User: The target is the UPF0102 protein SAMN04515692_1176 from Actinomycetes.

Target sequence: MALKDELGRRGEQVAADWLQEQGYALIDRNWRCPSGELDLVLRDGCTMVFAEVKTRSSLAFGHPFEAITAEKAARLRRLAAAWCHERGPGSVEVRIDAIAVTDAWTDRPVVEHLKGIV

Starting minibinder: SSLLPLSQVSTPAERRAEIERRRRALKELLKNGKESEAFDREAARIILEILELAYDSPDLQKQKEKFEEVIRKGEAKDAAEALVELLS

Here is the predicted structure of the unmutated complex.
Amino acid sequence: MALKDELGRRGEQVAADWLQEQGYALIDRNWRCPSGELDLVLRDGCTMVFAEVKTRSSLAFGHPFEAITAEKAARLRRLAAAWCHERGPGSVEVRIDAIAVTDAWTDRPVVEHLKGIV
Amino acid sequence: SSLLPLSQVSTPAERRAEIERRRRALKELLKNGKESEAFDREAARIILEILELAYDSPDLQKQKEKFEEVIRKGEAKDAAEALVELLS
Repeated sequence: MALKDELGRRGEQVAADWLQEQGYALIDRNWRCPSGELDLVLRDGCTMVFAEVKTRSSLAFGHPFEAITAEKAARLRRLAAAWCHERGPGSVEVRIDAIAVTDAWTDRPVVEHLKGIV
Repeated sequence: SSLLPLSQVSTPAERRAEIERRRRALKELLKNGKESEAFDREAARIILEILELAYDSPDLQKQKEKFEEVIRKGEAKDAAEALVELLS
């Protein structure tokens, strides 16, 4: 497994644990289809939340949440719709979130949560 | 464009700047370099300098050790890709 993938999986685990501590129910993770993949799928009340996870170092130069492009936003919306079609959760509100996990392989990872990026 | 020797990096601001310069150098190497023994040595050298600048505290030791292990296995390109992403 490439180191980049290992870091990403660790960051996703940290994010999933943190979100569950915030009261989200983890529904799915690393869901794949021919057109792409979703990192985390969670439920927050009546809302199905699709969380994109980015793993970072505290020493990164720049902002943790660089702008999601219109293309990436559209792709994430299509993937969320595909997931809902396959899993049949009924009529739910859909929200796309971003999670930044800083220093995921340390004793003190920091999680930042930006709701509704699209 | 020239990297400062590590012995000349004295302030937190200089440290962050030299980390970013090395990240950019590593990104260019990945973009333009062809895999070879020379590529692996150059990537490893830049990575180790970033680790010295960035991962000098006990809090970051686990991440530093992971990169060092991958370099010791001869997988410098893999470590370079991960580090560029991690610092972006």

Advisor: Every structure and binding outcome discussed here is a computational prediction, not a measurement.

User: What happens if the binder takes E to D at position 20 and R to Y at position 23?

Advisor: Predicted affinity increases greatly, and this mutant becomes the running best. Both positions lie in helix 1. D20 touches target F61 as E20 did, while Y23 adds a ring against F61 where arginine had no lasting contact. Binder I19 and R16 also engage this target loop, although a few contacts elsewhere disappear. Burying F61 plausibly helps, but this mutant alone cannot separate the two substitutions.

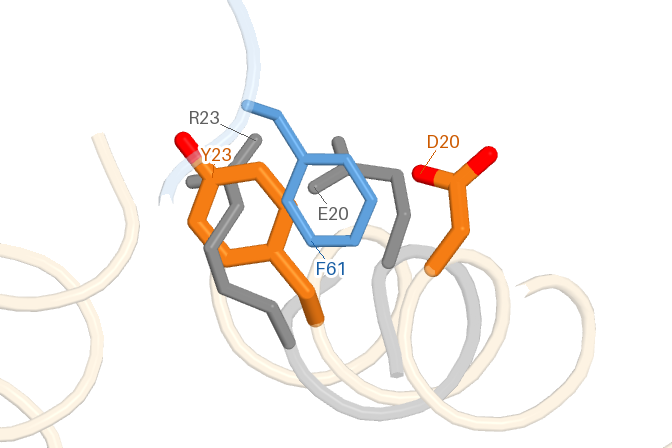
E to D at position 20 and R to Y at position 23 beside target F61, with old side chains gray, new ones orange and target residues blue. Throughout, dashed lines are the polar contacts of just the one model drawn; the description keeps to bonds found in a majority of the models.

User: From there, what about D to N at position 20, F to Y at position 67, A to K at position 79 and A to D at position 82?

Advisor: Computed binding goes down sharply, with no reliable placement of the binder. In the running best, F67 in helix 3 meets target L3 and L7, and A82 in helix 4 sits against L3 and K4. Added polarity may suit this greasy patch poorly, though no single substitution can be blamed.

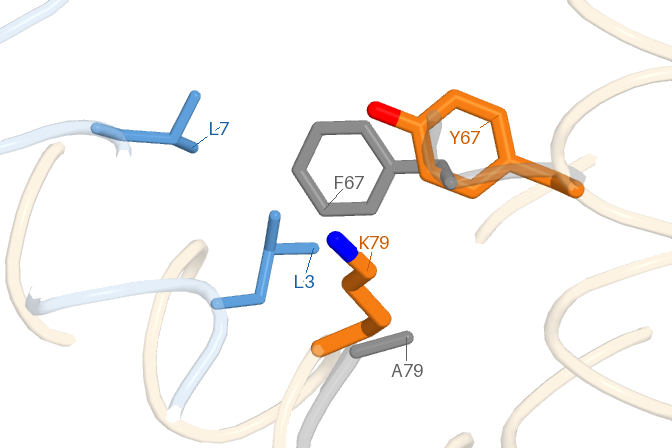
F to Y at position 67 and A to K at position 79, overlaid on the earlier pose near target L3 and L7.

User: And L to F at position 60 with L to A at position 86?

Advisor: The pair is predicted to weaken binding greatly, leaving the pose uncertain. Binder L60 touches only target S57, whereas L86 in helix 4 nestles among target L7, T55, R56 and W105. Alanine would leave much of that space empty, although the bulkier F60 may also matter.

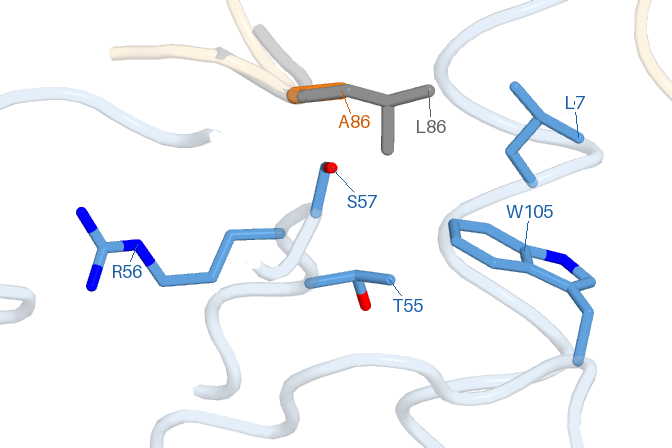
L to A at position 86, overlaid on the earlier pose among target L7, T55, R56 and W105.

User: Take D to V at position 20, S to E at position 57, L to K at position 86 and L to F at position 87.

Advisor: The predicted effect is strongly negative, and no dependable complex emerges. Lysine would put a charge in the hydrophobic site of L86, near target R56. Binder S57 and L87 both rest on target L59, so changing them could also contribute.

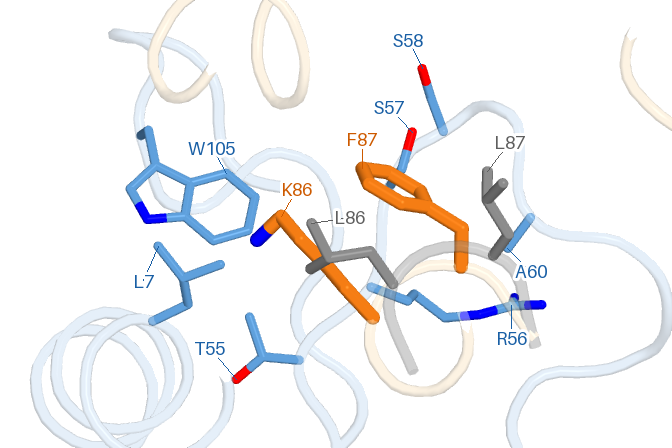
L to K at position 86 and L to F at position 87, overlaid on the earlier pose near target L7, R56, A60 and W105.

User: How about I to R at position 19, D to A at position 20, F to I at position 67 and L to R at position 86?

Advisor: Predicted affinity decreases steeply, again without a trustworthy pose. Arginines replace hydrophobic residues facing target F61 and the L7/W105 site. Burying charge there is probably costly, though the four effects are entangled.

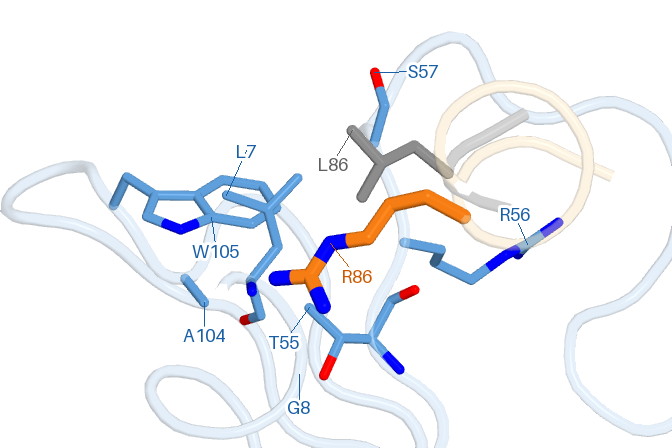
L to R at position 86, overlaid on the earlier pose near target L7, R56 and W105.

User: What does D to E at position 59 do alone?

Advisor: It is predicted to weaken binding greatly, and the binder's placement becomes unclear. D59 in helix 3 hydrogen-bonds to target S57 and touches W105 and the like-charged D103. The longer acid may fit poorly in this setting, but the contacts do not explain so large a drop.

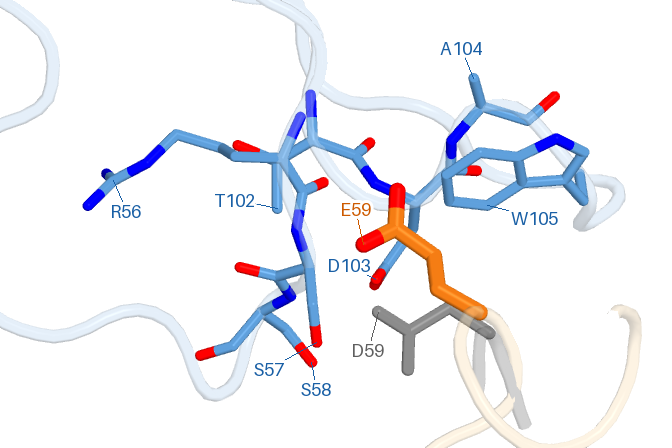
D to E at position 59, overlaid on the earlier pose near target S57, D103 and W105.

User: And D to R at position 78?

Advisor: Computed binding goes down a long way, with no credible pose. D78 in helix 4 touches target A2 and L3 and hydrogen-bonds to the L3 backbone, where a target helix begins. Acids suit the exposed backbone NH groups at helix starts, so arginine probably forfeits that cap.

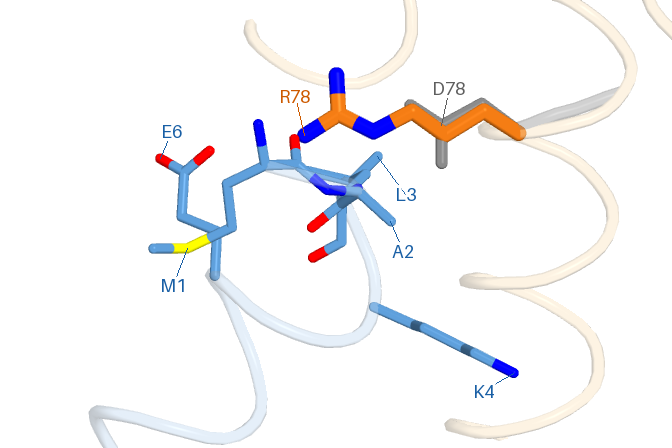
D to R at position 78, overlaid on the earlier pose near target A2, L3 and K4.

User: Consider R to I at position 16, Q to M at position 63, A to Y at position 82 and S to M at position 88.

Advisor: The predicted effect is very negative, and the complex is unresolved. Isoleucine cannot make the hydrogen bonds from R16 to the backbone of target L59 and A60, and methionine lacks the hydroxyl with which S88 can bond to target K54. Tyrosine might also crowd target L3 and K4. Any of these could contribute.

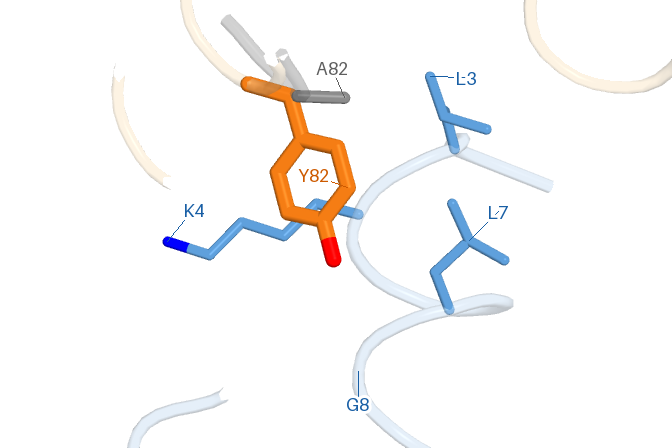
A to Y at position 82 near target L3, K4 and L7.

User: What about D to M at position 78, A to T at position 82, E to M at position 85 and L to K at position 86?

Advisor: Predicted affinity decreases heavily, with no convincing arrangement. This rewrites the binding face of helix 4, removing the D78 cap, the L86 side chain and the salt bridge from E85 to target K54. Their individual costs are unknown.

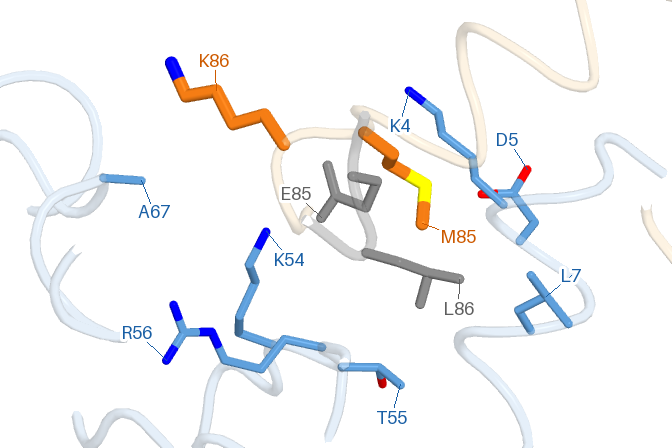
E to M at position 85 and L to K at position 86, overlaid on the earlier pose near target K4, L7, K54 and R56.

User: Suppose it is K to L at position 66 and D to L at position 78.

Advisor: Computed binding goes down drastically, and the pose is in doubt. Leucines might seem natural beside target L3, but they replace neither the salt bridge from K66 to target E6 nor the D78 hydrogen bond. The rim of this patch appears to need polar partners.

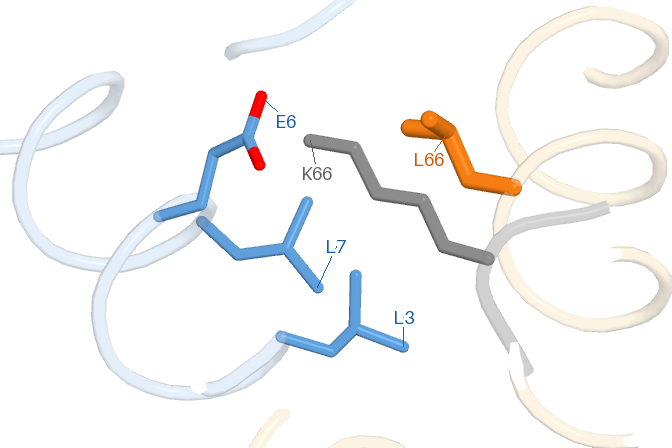
K to L at position 66 near target L3, E6 and L7.

User: And D to E at position 78?

Advisor: Predicted affinity is essentially unchanged, so the running best keeps D78. Glutamate preserves the contacts with target A2 and L3, including the backbone hydrogen bond. This suggests that the acidic group matters more here than side-chain length.

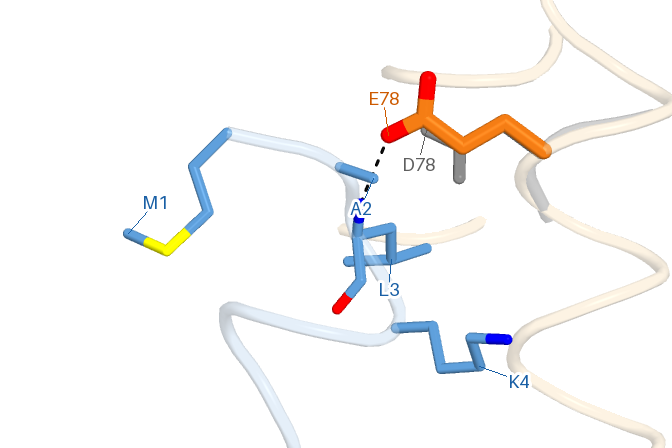
D to E at position 78 beside target A2 and L3.

User: How does D to N at position 59 fare?

Advisor: The predicted effect is severely negative, with no well-defined complex. Asparagine keeps the size and should relieve repulsion from target D103, yet that evidently does not suffice. The carboxylate's hydrogen bonding may matter more, though the cause is uncertain.

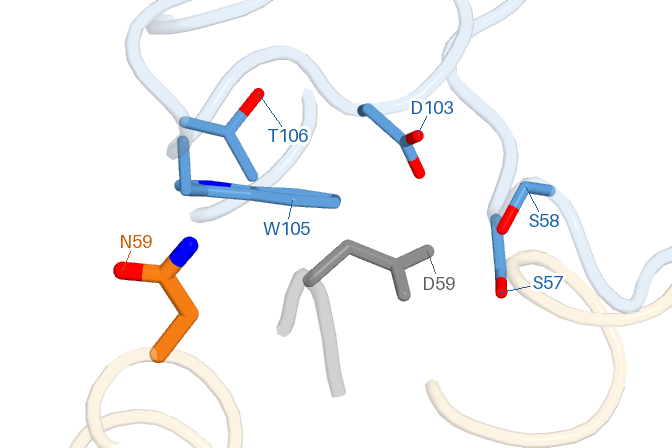
D to N at position 59, overlaid on the earlier pose near target S57, D103 and W105.

User: What about R to K at position 16 with F to R at position 67?

Advisor: Together they are predicted to weaken binding greatly, leaving no reliable pose. Lysine keeps the charge but offers fewer ways to hydrogen-bond with the backbone of target L59 and A60. R67 puts a charge against target L3 and L7. Either could be responsible.

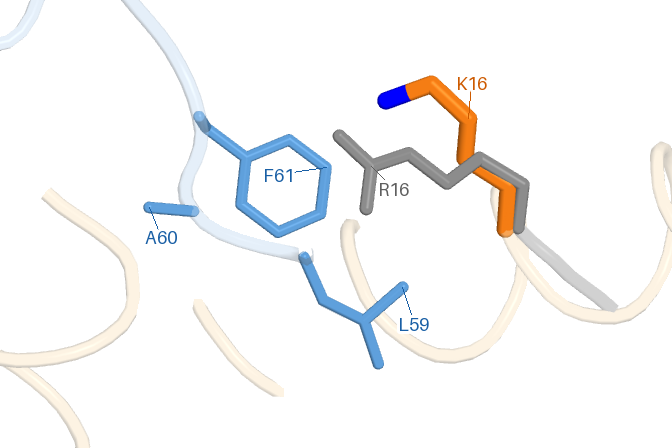
R to K at position 16, overlaid on the earlier pose near target L59, A60 and F61.

User: And R to K at position 16, I to G at position 19, Y to R at position 23 and Q to Y at position 63?

Advisor: Predicted affinity decreases sharply. K16 still touches target F61 but loses its backbone hydrogen bonds, and G19 and R23 make no sustained contact. Y63 trades target L7 for contact with D103 and hydrogen bonds to the A104 and W105 backbone. These seemingly cannot offset the weakened grip of helix 1.

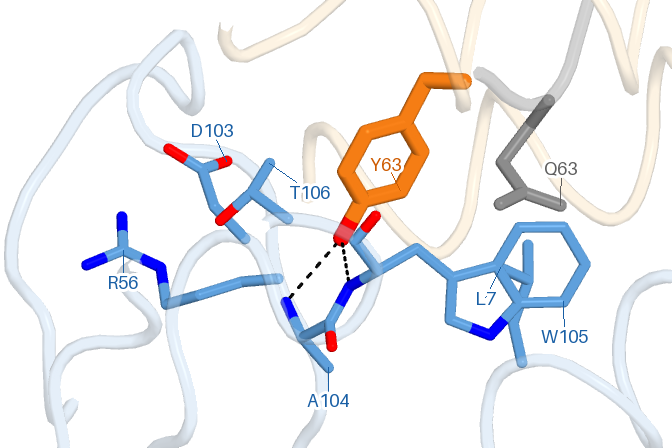
Q to Y at position 63 near target L7, D103, A104 and W105.

User: What comes of L to N at position 60?

Advisor: Computed binding goes down. Binder L60 rests on target S57, while N60 only grazes D103 and T106. Other contacts shift too: binder A54 and Y55 reach target L59 as R16 and S57 stop packing against it. Leucine may help seat helix 3.

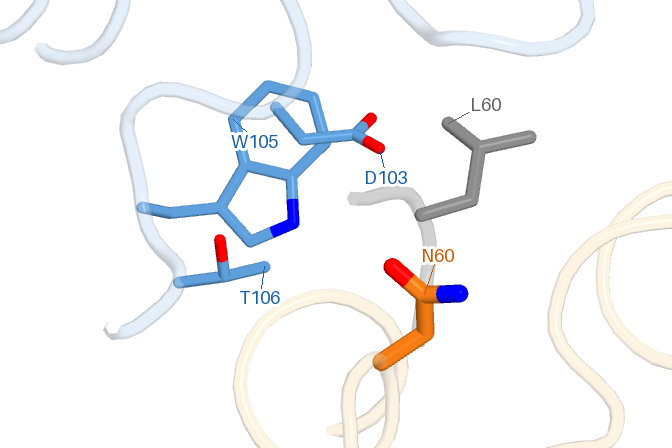
L to N at position 60 near target D103, W105 and T106, with the old binder overlaid on the new pose.

User: And L to S at position 87?

Advisor: This is predicted to weaken binding. Serine retains the backbone hydrogen bond with target F61 but loses the packing on L59. Binder I19 and Y23 also lose F61, suggesting that L87 supports the surrounding hydrophobic cluster.

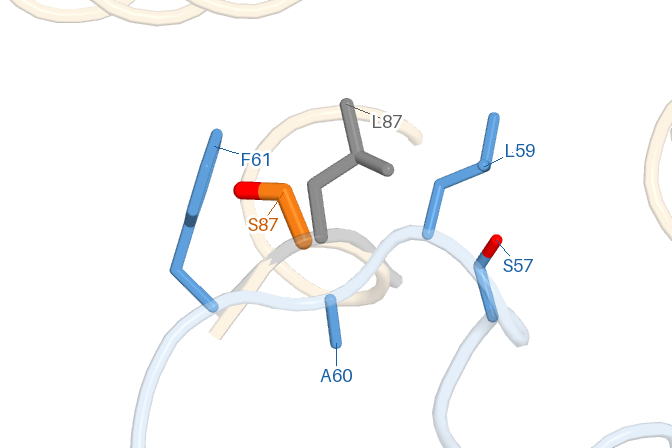
L to S at position 87 near target L59, A60 and F61.

User: What about D to E at position 20?

Advisor: The predicted effect is positive, and this mutant becomes the running best. Both acids touch target F61, so the contacts do not explain the gain, though glutamate generally favors helices more. With the starting E20 restored, only Y23 differs from the start, which credits it with the earlier improvement.

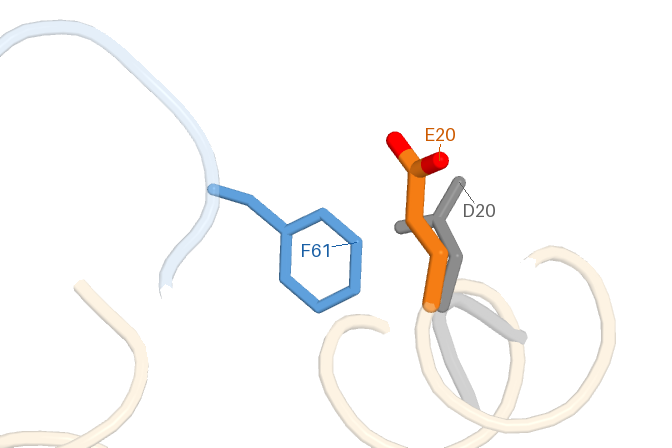
D to E at position 20 beside target F61.

User: From there, take D to E at position 59, K to I at position 62, Q to L at position 63 and E to R at position 68.

Advisor: Predicted affinity increases, making this the running best. In helix 3, I62 keeps target W105 and adds T106, while L63 offers target L7 and W105 a nonpolar surface in place of glutamine. E59 keeps the hydrogen bonds that D59 makes in the preceding design, to the backbone of target A104 and W105. Position 68 stays off the interface. Hydrophobic packing plausibly helps, but no substitution is isolated. E59 alone was strongly unfavorable earlier, so its effect appears to depend on context.

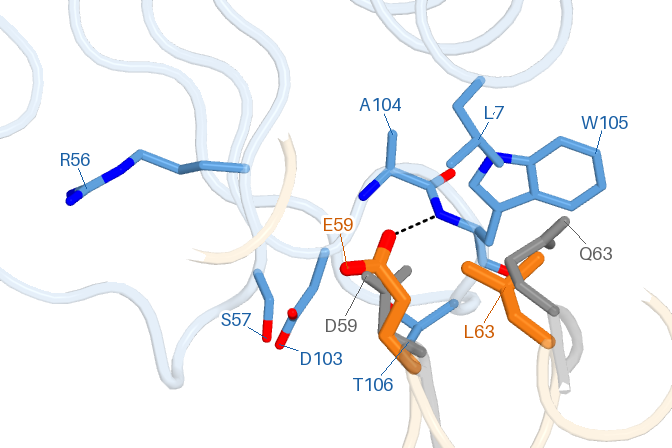
D to E at position 59 and Q to L at position 63 near target L7, D103, A104 and W105.

User: And L to F at position 63?

Advisor: Computed binding goes down, so L63 stays. Leucine fits against target L7 and W105, whereas phenylalanine holds no stable target contact, and binder E59 loses touch with target D103. The rigid ring probably fits this space less well.

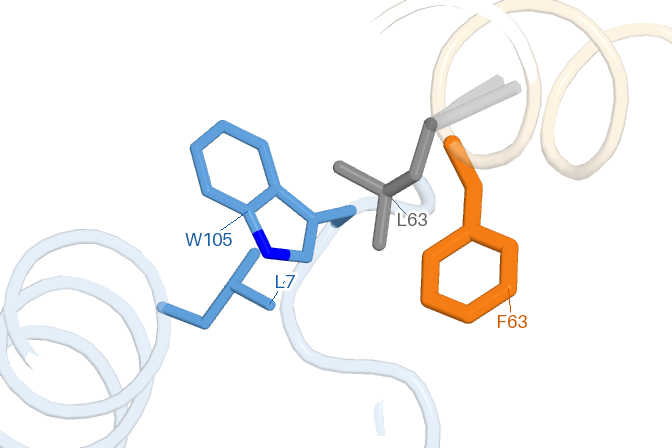
L to F at position 63 near target L7 and W105.

User: Which design is best overall, and what does this target want?

Advisor: The best carries Y23, E59, I62, L63 and R68. It has a confidently modelled interface and is predicted to bind far more strongly than the start.

Final sequence: SSLLPLSQVSTPAERRAEIERRYRALKELLKNGKESEAFDREAARIILEILELAYDSPELQILKEKFREVIRKGEAKDAAEALVELLS

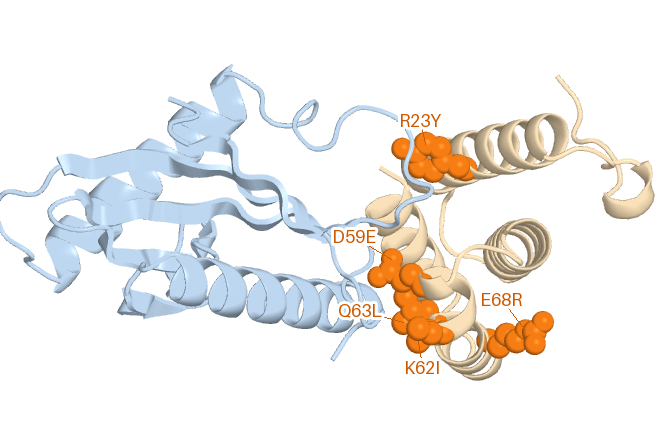
The whole final complex, with the target pale blue, the binder pale orange and side chains differing from the start as orange spheres.

The predictions favor hydrophobic cover over two target regions. At the L59 to F61 loop, that means binder I19, an aromatic Y23 and L87, with E20 alongside. Across target L3, L7 and W105, it means I62, L63, F67, V70, a small A82 and L86, with L60 nearby.

They also favor polar anchors around these patches: R16 for the loop backbone, an acid at 78 for the start of the target helix, K66 for target E6 and E85 for target K54. Position 59 appears to need an acid whose preferred length depends on context.

The changes to avoid with clearest predicted support are arginine at 78, asparagine at 59 or 60, serine at 87 and phenylalanine at 63. Shrinking L86, charging positions 19, 67 or 86, and replacing the anchors with hydrophobic residues also look unfavorable, although that evidence comes only from combined substitutions.